The target is a DUF4286 family protein from Porphyromonas gingivalis.

Target sequence: MVLYNITWVTEAAVEETLIDYLRSTFIPSVVSDGSMHSPALHRIEKGAQEEGVSLALHFFADQSTDIDEYWCGPGAKHIATLIGKFGNRVMGFATTMRRIEL

Starting nanobody, numbered sequentially along the chain: QVQLVESGGGLVQPGGSLRLSCAASGFTFSSYSMNWYRQVPGQGLEWVTSILTDGRQLYADSVKGRFTVSRDNPKSTVSLQMNSLKPEDTGVYYCMAAHTGPFNDGHWGQGTQVTVSS

Here is the predicted structure of the unmutated complex.
Amino acid sequence: MVLYNITWVTEAAVEETLIDYLRSTFIPSVVSDGSMHSPALHRIEKGAQEEGVSLALHFFADQSTDIDEYWCGPGAKHIATLIGKFGNRVMGFATTMRRIEL
Amino acid sequence: QVQLVESGGGLVQPGGSLRLSCAASGFTFSSYSMNWYRQVPGQGLEWVTSILTDGRQLYADSVKGRFTVSRDNPKSTVSLQMNSLKPEDTGVYYCMAAHTGPFNDGHWGQGTQVTVSS
């Protein structure tokens, strides 16, 4: 079980529009492709003096090879479309994590 | 200046073959996964195949066994050999480069038409 987390960074004025796009278009498109499942979206809490919004969107995949193959292959279009829509007002970067059993 | 230029499209009969090529310039080619998408009439943009920076080849189920993707990093080209073509393979084929680091909007070619018809 491998977690793929995308951190989206944006300004406060864009946050609601980004969340709406993630909910209505990005997440359904990714899940529909069949390699990623169990999406979850969280706002990363910031200190009082920090500006901007950071969101954590994560998916699960069965194997780490599924992560690379999907996001460098069929999933690349979804990333490119999102970035094209929002321009320089949104940045994204990803982290792949393996669950350690407790 | 970033450019991706597709070539090799055309008209072919069912069962025939075509070889598409995509020439890239203006970016570090070896750092990008290279992808082929197609716009099929009446449908959205469909992922066809990818070749990753480490050489792994990925195919949509509809083209497995018939299509072969390859890349030549010294020449900054990616190629798509399409065999046993079917009418449902008809569409505009786009080359797309996706960076493996921080997200961007990717690099897209202009497309080349493939028509499979009697």

Every structure and outcome here is a computed prediction, and no affinity has been measured.

Is R56S likely to improve, impair or maintain binding?

Prediction: It likely impairs binding severely. In the parent, meaning the best design so far, Arg56 of CDR2 forms salt bridges with the target's Asp68 and Glu69. Serine is short and uncharged, and the mutant cannot be placed reliably on the target. This acidic patch seems to need a long, positive partner.

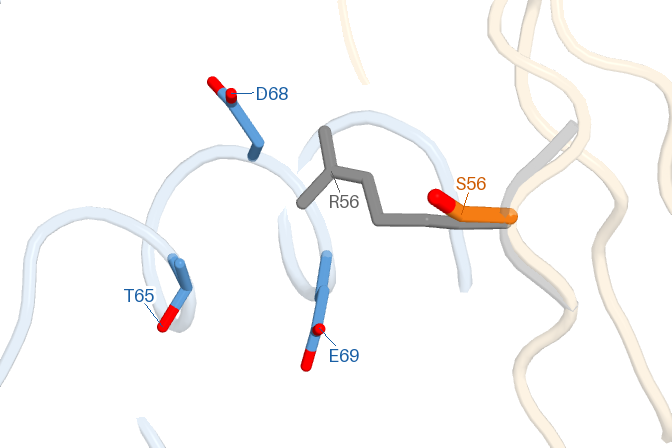
R56S near the target's Asp68 and Glu69, with the old side chain in gray, the new one in orange and target residues in blue. Here and below, any dashes link polar atoms that lie close in one sampled model; the text goes by what most predictions agree on, which may be fewer bonds.

Does S50K confer improved recognition of the target?

Prediction: No, recognition becomes far worse. Ser50 of CDR2 only grazes the target's Cys72, Gly73 and Pro74, and with lysine no convincing complex emerges. There is probably too little room here for a long, charged side chain.

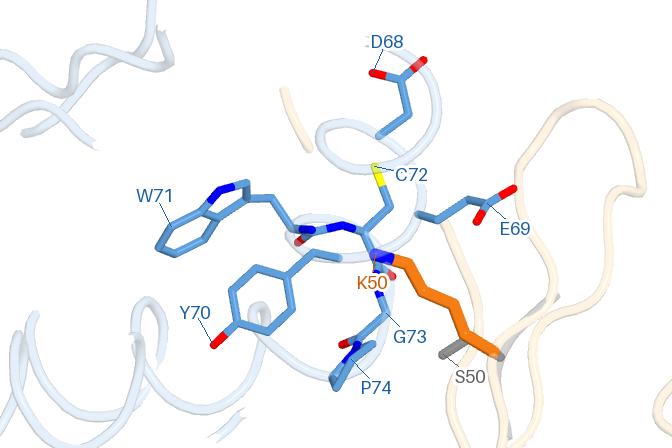
S50K beside the target's Cys72, Gly73 and Pro74.

How does the S50R/F103G mutant compare with the parent in affinity?

Prediction: It falls far short, with no dependable binding position. Arginine puts another long, charged side chain at binder position 50. Glycine removes the CDR3 ring that rests on a hydrophobic patch of the target, including Ile6, Trp8, Ile79, Ile83 and Phe93. Either replacement could be responsible.

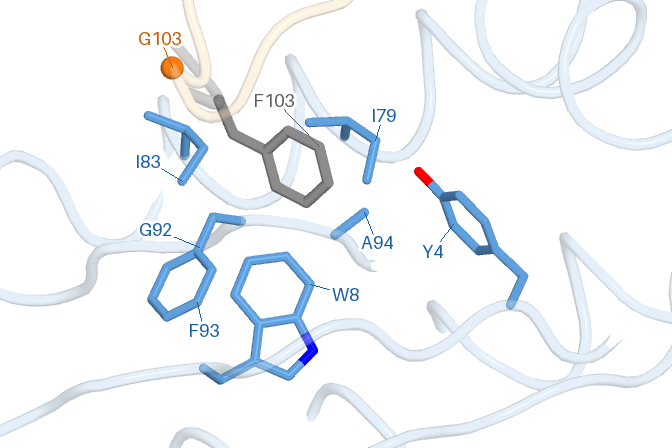
F103G against the target's Trp8, Ile79, Ile83 and Phe93.

Should we expect S33G/N104Q to strengthen binding, weaken it or leave it alone?

Prediction: It likely weakens binding. Ser33 of CDR1 packs against the target's Cys72 and hydrogen-bonds to its backbone, and glycine does neither. In CDR3, Asn104 brushes the target's Ile79, Ala80 and Ile83, while glutamine brushes only Ile83. The pair gives up contact for little return, though the blame cannot be divided.

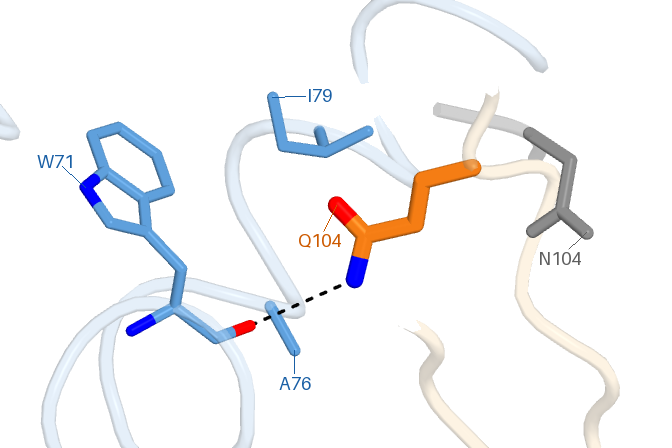
N104Q with the target's Trp71, Ala76 and Ile79.

Does N104I improve recognition of the target?

Prediction: Yes, recognition improves. Where asparagine hovered at the edge of the hydrophobic patch, isoleucine settles against the target's Ile6, Trp8, Ile79, Ile83, Gly92 and Ala94, and makes a backbone hydrogen bond with Gly92. The binder's Phe103 gives up Ile6 and Trp8, so the loop appears to shift and hand the patch to Ile104, whose branched, nonpolar side chain suits it. The binder's Arg56 also gains a salt bridge with the target's Asp66. This mutant becomes the parent.

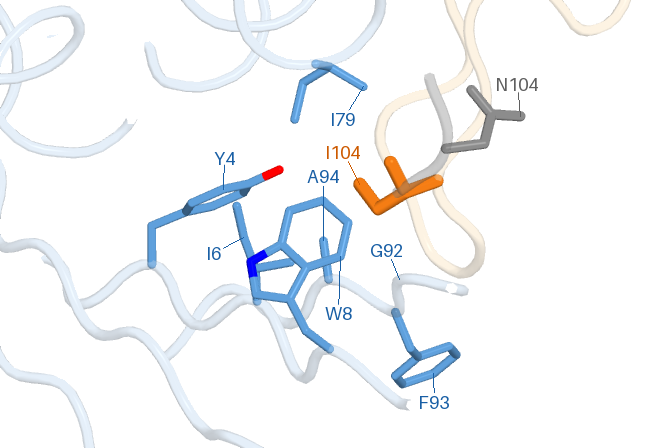
N104I among the target's Ile6, Trp8, Ile79 and Gly92.

Where does G101I/P102G stand against the parent in affinity?

Prediction: It outperforms the parent. Gly101 of CDR3 hardly meets the target, whereas isoleucine lies against its Asp68 and Cys72. Gly102 keeps the backbone hydrogen bond that proline made with the target's Ala94, and the binder's Thr100 gains one to the backbone of the target's Trp71. Extra packing and a more flexible neighbor may help the loop settle together. Both replacements carry forward.

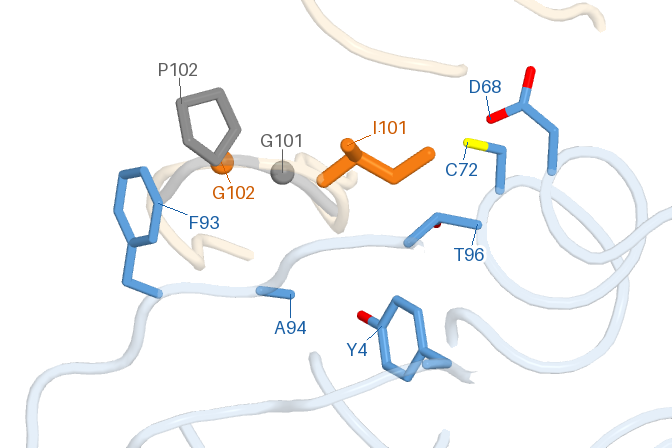
G101I/P102G near the target's Asp68, Cys72 and Ala94.

Is D54S/T100R likely to improve, impair or maintain binding?

Prediction: It likely impairs binding greatly. Position 54 in CDR2 makes no lasting contact as either residue. Thr100 of CDR3 hydrogen-bonds to the backbone of the target's Trp71 and packs against Trp71, Ala76 and Ile79. Arginine keeps a main-chain bond to the target's Tyr4, but loses the Trp71 bond and the contact with Ala76 and Ile79. That makes T100R the likelier cause, although it is not tested alone.

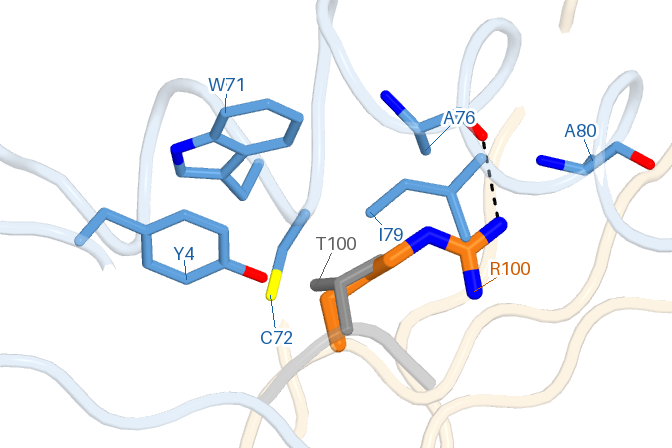
T100R beside the target's Tyr4, Trp71, Ala76 and Ile79.

Does S33A give better recognition of the target?

Prediction: No; recognition is essentially unaffected. Alanine still packs against the target's Cys72 but cannot hydrogen-bond to its backbone. The binder's Asn35 picks up such a bond, which may compensate. The serine hydroxyl looks dispensable, but with nothing gained the parent stays.

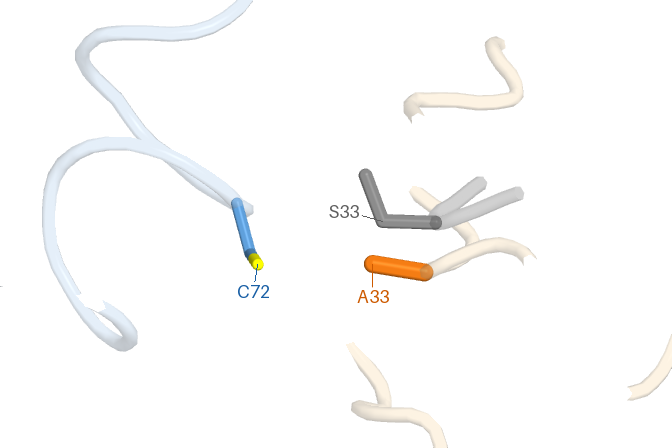
S33A next to the target's Cys72.

How does S50P/L58I compare with the parent in affinity?

Prediction: It falls far below the parent, and the model finds no trustworthy fit. In CDR2, Ser50 sits lightly against the target's Cys72 to Pro74, and Leu58 packs against its Glu69. Proline may distort the binder's strand, and isoleucine branches closer to the backbone than leucine does. Their effects cannot be separated.

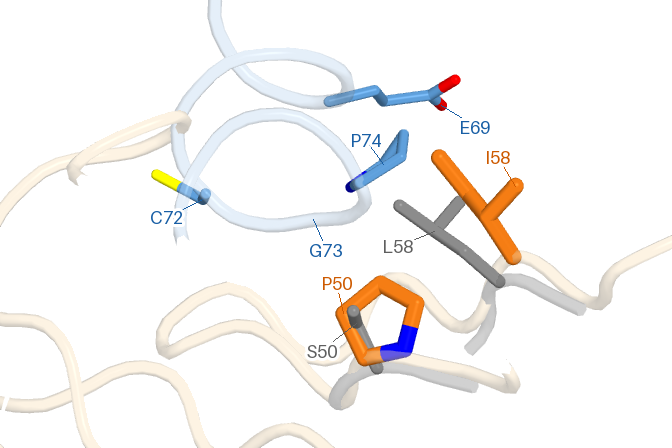
S50P/L58I near the target's Glu69, Cys72, Gly73 and Pro74.

Would T100F/G102Q strengthen, weaken or preserve binding?

Prediction: It likely weakens binding. Phenylalanine packs against the target's Trp71, Cys72 and Ile79, but loses Ala76 and has no hydroxyl for the Trp71 backbone. Gln102 keeps the backbone bond to the target's Ala94 and adds contact with Phe93. The added bulk apparently does not repay the losses, though either replacement could be at fault.

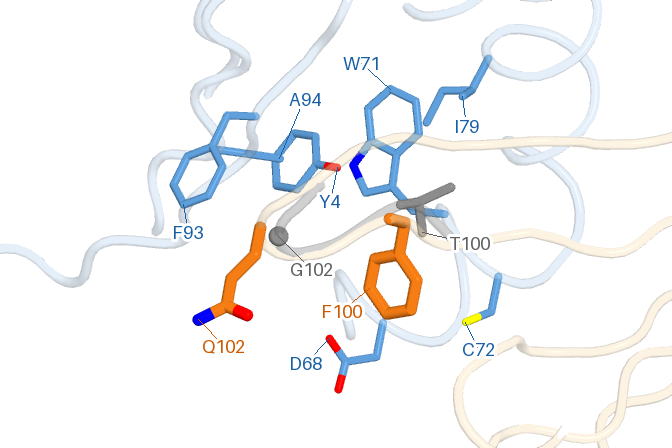
T100F/G102Q with the target's Trp71, Ile79, Phe93 and Ala94.

Does M96Y confer improved recognition of the target?

Prediction: Yes, recognition improves. Met96, at the base of CDR3, touches Ala76, Lys77 and Ala80 on a target helix, while tyrosine keeps only Ala80. The binder's Ile104 also loses some packing, so the contacts do not explain the gain. A rigid ring may simply support the loop better. This mutant becomes the parent.

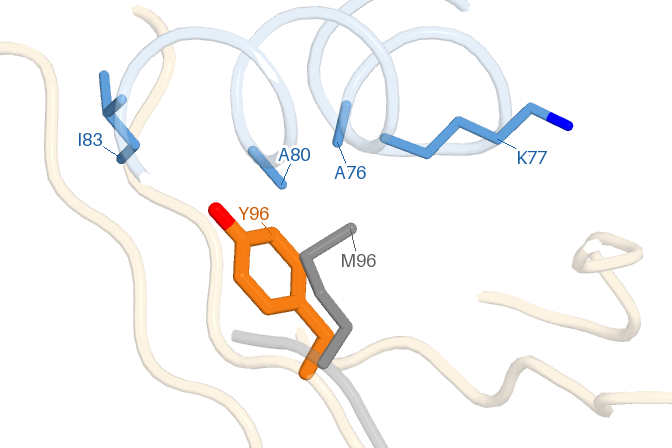
M96Y facing the target's Ala76, Lys77 and Ala80.

How does the G106V mutant measure up to the parent in affinity?

Prediction: It falls short. Gly106 of CDR3 just skims the target's Ile83, and valine adds packing against Ala80. Hydrogen bonds appear elsewhere, while the binder's Arg56 loses the target's Asp66. S33A shed that salt bridge without harm, so the contacts offer no clear explanation. The loop may need glycine's backbone freedom.

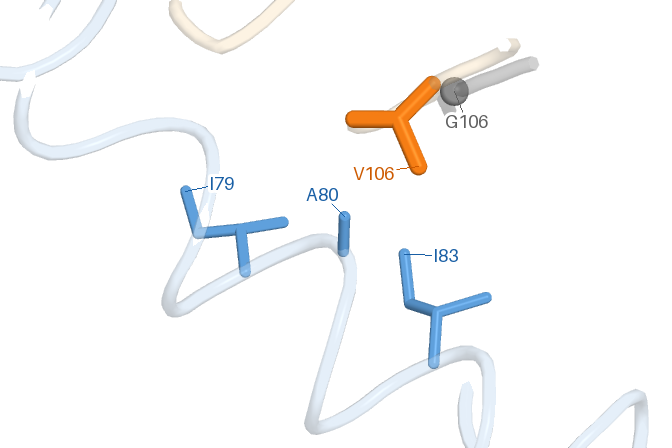
G106V near the target's Ile79, Ala80 and Ile83.

Is A98I/T100I likely to improve, impair or maintain binding?

Prediction: It likely impairs binding. Ala98 of CDR3 is only just in touch with the target's Ala76, and isoleucine packs against Cys72, Ala76 and Ile79. Next to it, Ile100 loses threonine's contact with Ala76 and Ile79 and its hydrogen bond to the target's Trp71. The two larger side chains may be competing for the same space.

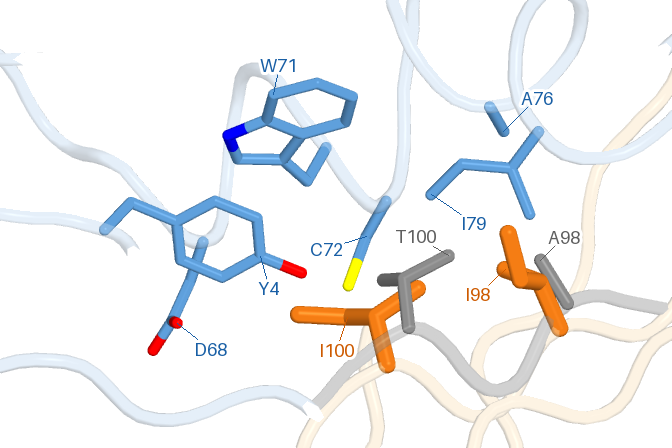
A98I/T100I against the target's Trp71, Cys72, Ala76 and Ile79.

Does A98W lead to better recognition of the target?

Prediction: No, recognition worsens sharply. Tryptophan reaches the target's Trp71, Ala76 and Ile79, the surface that the binder's Thr100 occupies in the parent. Thr100 loses its bond to Trp71, and the binder's Ser33 and Leu52 lose their respective holds on the Cys72 backbone and Glu69. The large ring probably wedges the interface out of alignment.

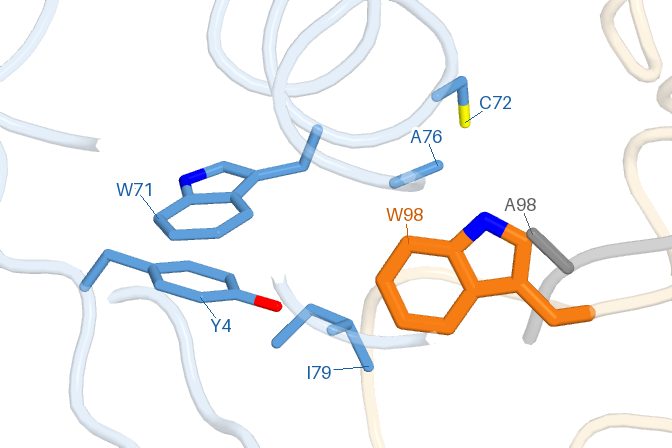
A98W beside the target's Trp71, Ala76 and Ile79.

Where does L52T stand against the parent in affinity?

Prediction: It falls short of the parent. Leu52 of CDR2 packs against the target's Glu69 and Cys72, while threonine makes no lasting contact. Nothing else shifts notably, which suggests that the shorter, more polar side chain simply cannot reach.

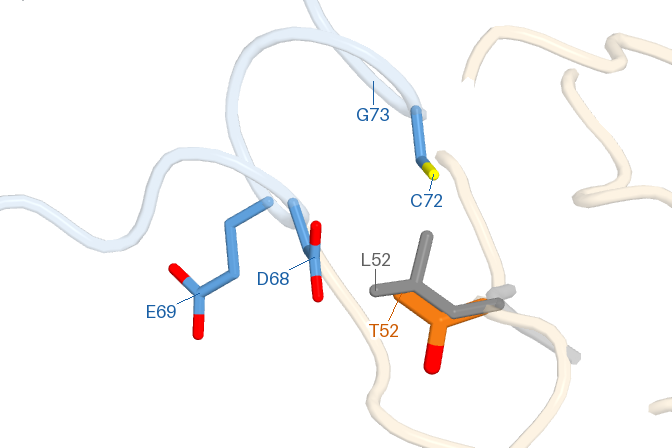
L52T near the target's Glu69 and Cys72.

Should we expect T100I/G106V to improve, impair or maintain binding?

Prediction: It likely impairs binding. Ile100 again lacks the hydrogen bond to the target's Trp71 and trades Ala76 and Ile79 for Cys72, while Val106 again touches the target's Ala80. G106V is already unfavorable alone, so T100I does not rescue it, but any cost of its own remains uncertain.

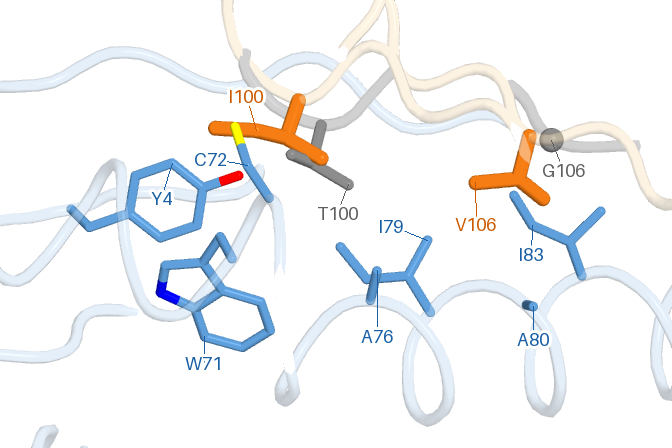
T100I/G106V with the target's Trp71, Cys72 and Ala80.

The best design overall carries M96Y/G101I/P102G/N104I, all in CDR3. It is predicted to bind far better than the starting nanobody, with a confidently modelled interface.

Final sequence: QVQLVESGGGLVQPGGSLRLSCAASGFTFSSYSMNWYRQVPGQGLEWVTSILTDGRQLYADSVKGRFTVSRDNPKSTVSLQMNSLKPEDTGVYYCYAAHTIGFIDGHWGQGTQVTVSS

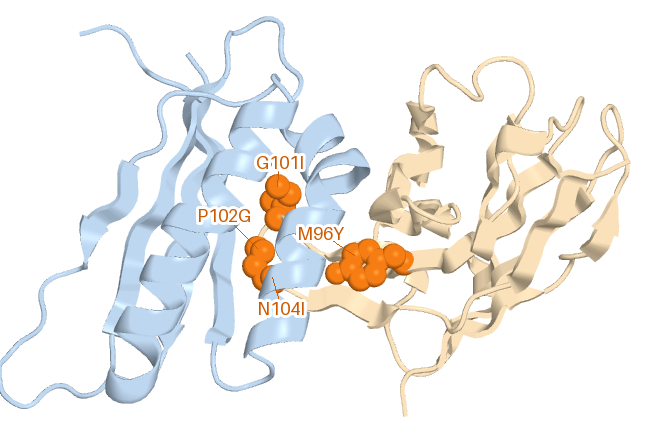
The final complex, with the target in pale blue, the binder in pale orange and side chains that differ from the start as orange spheres.

So what does this target want? The predictions favor a hydrophobic side chain, here the binder's Ile104, on the patch around the target's Trp8 and Ile79, with backbone hydrogen bonds from binder positions 102 and 104 to the target's Ala94 and Gly92. They favor a positive residue at binder position 56 for the acidic stretch from Asp66 to Glu69, and leucine's reach at position 52 for the target's Glu69 and Cys72. Tyrosine is preferred to methionine at binder position 96, beside the target's Ala80, and the nanobody's framework residues Tyr37, Trp47 and Trp108 lie along the same helical surface.

Elsewhere, the predictions favor keeping the binder small: serine at 50, serine or alanine at 33, alanine at 98 and glycine at 106. Threonine looks best at 100, where it both packs against and hydrogen-bonds to the target's Trp71, though it is only ever replaced alongside another residue. The changes to avoid are removing the charge at 56, shortening 52, and adding bulk at 50, 98 or 106. On this target, a larger side chain often makes new contacts and still lowers predicted binding.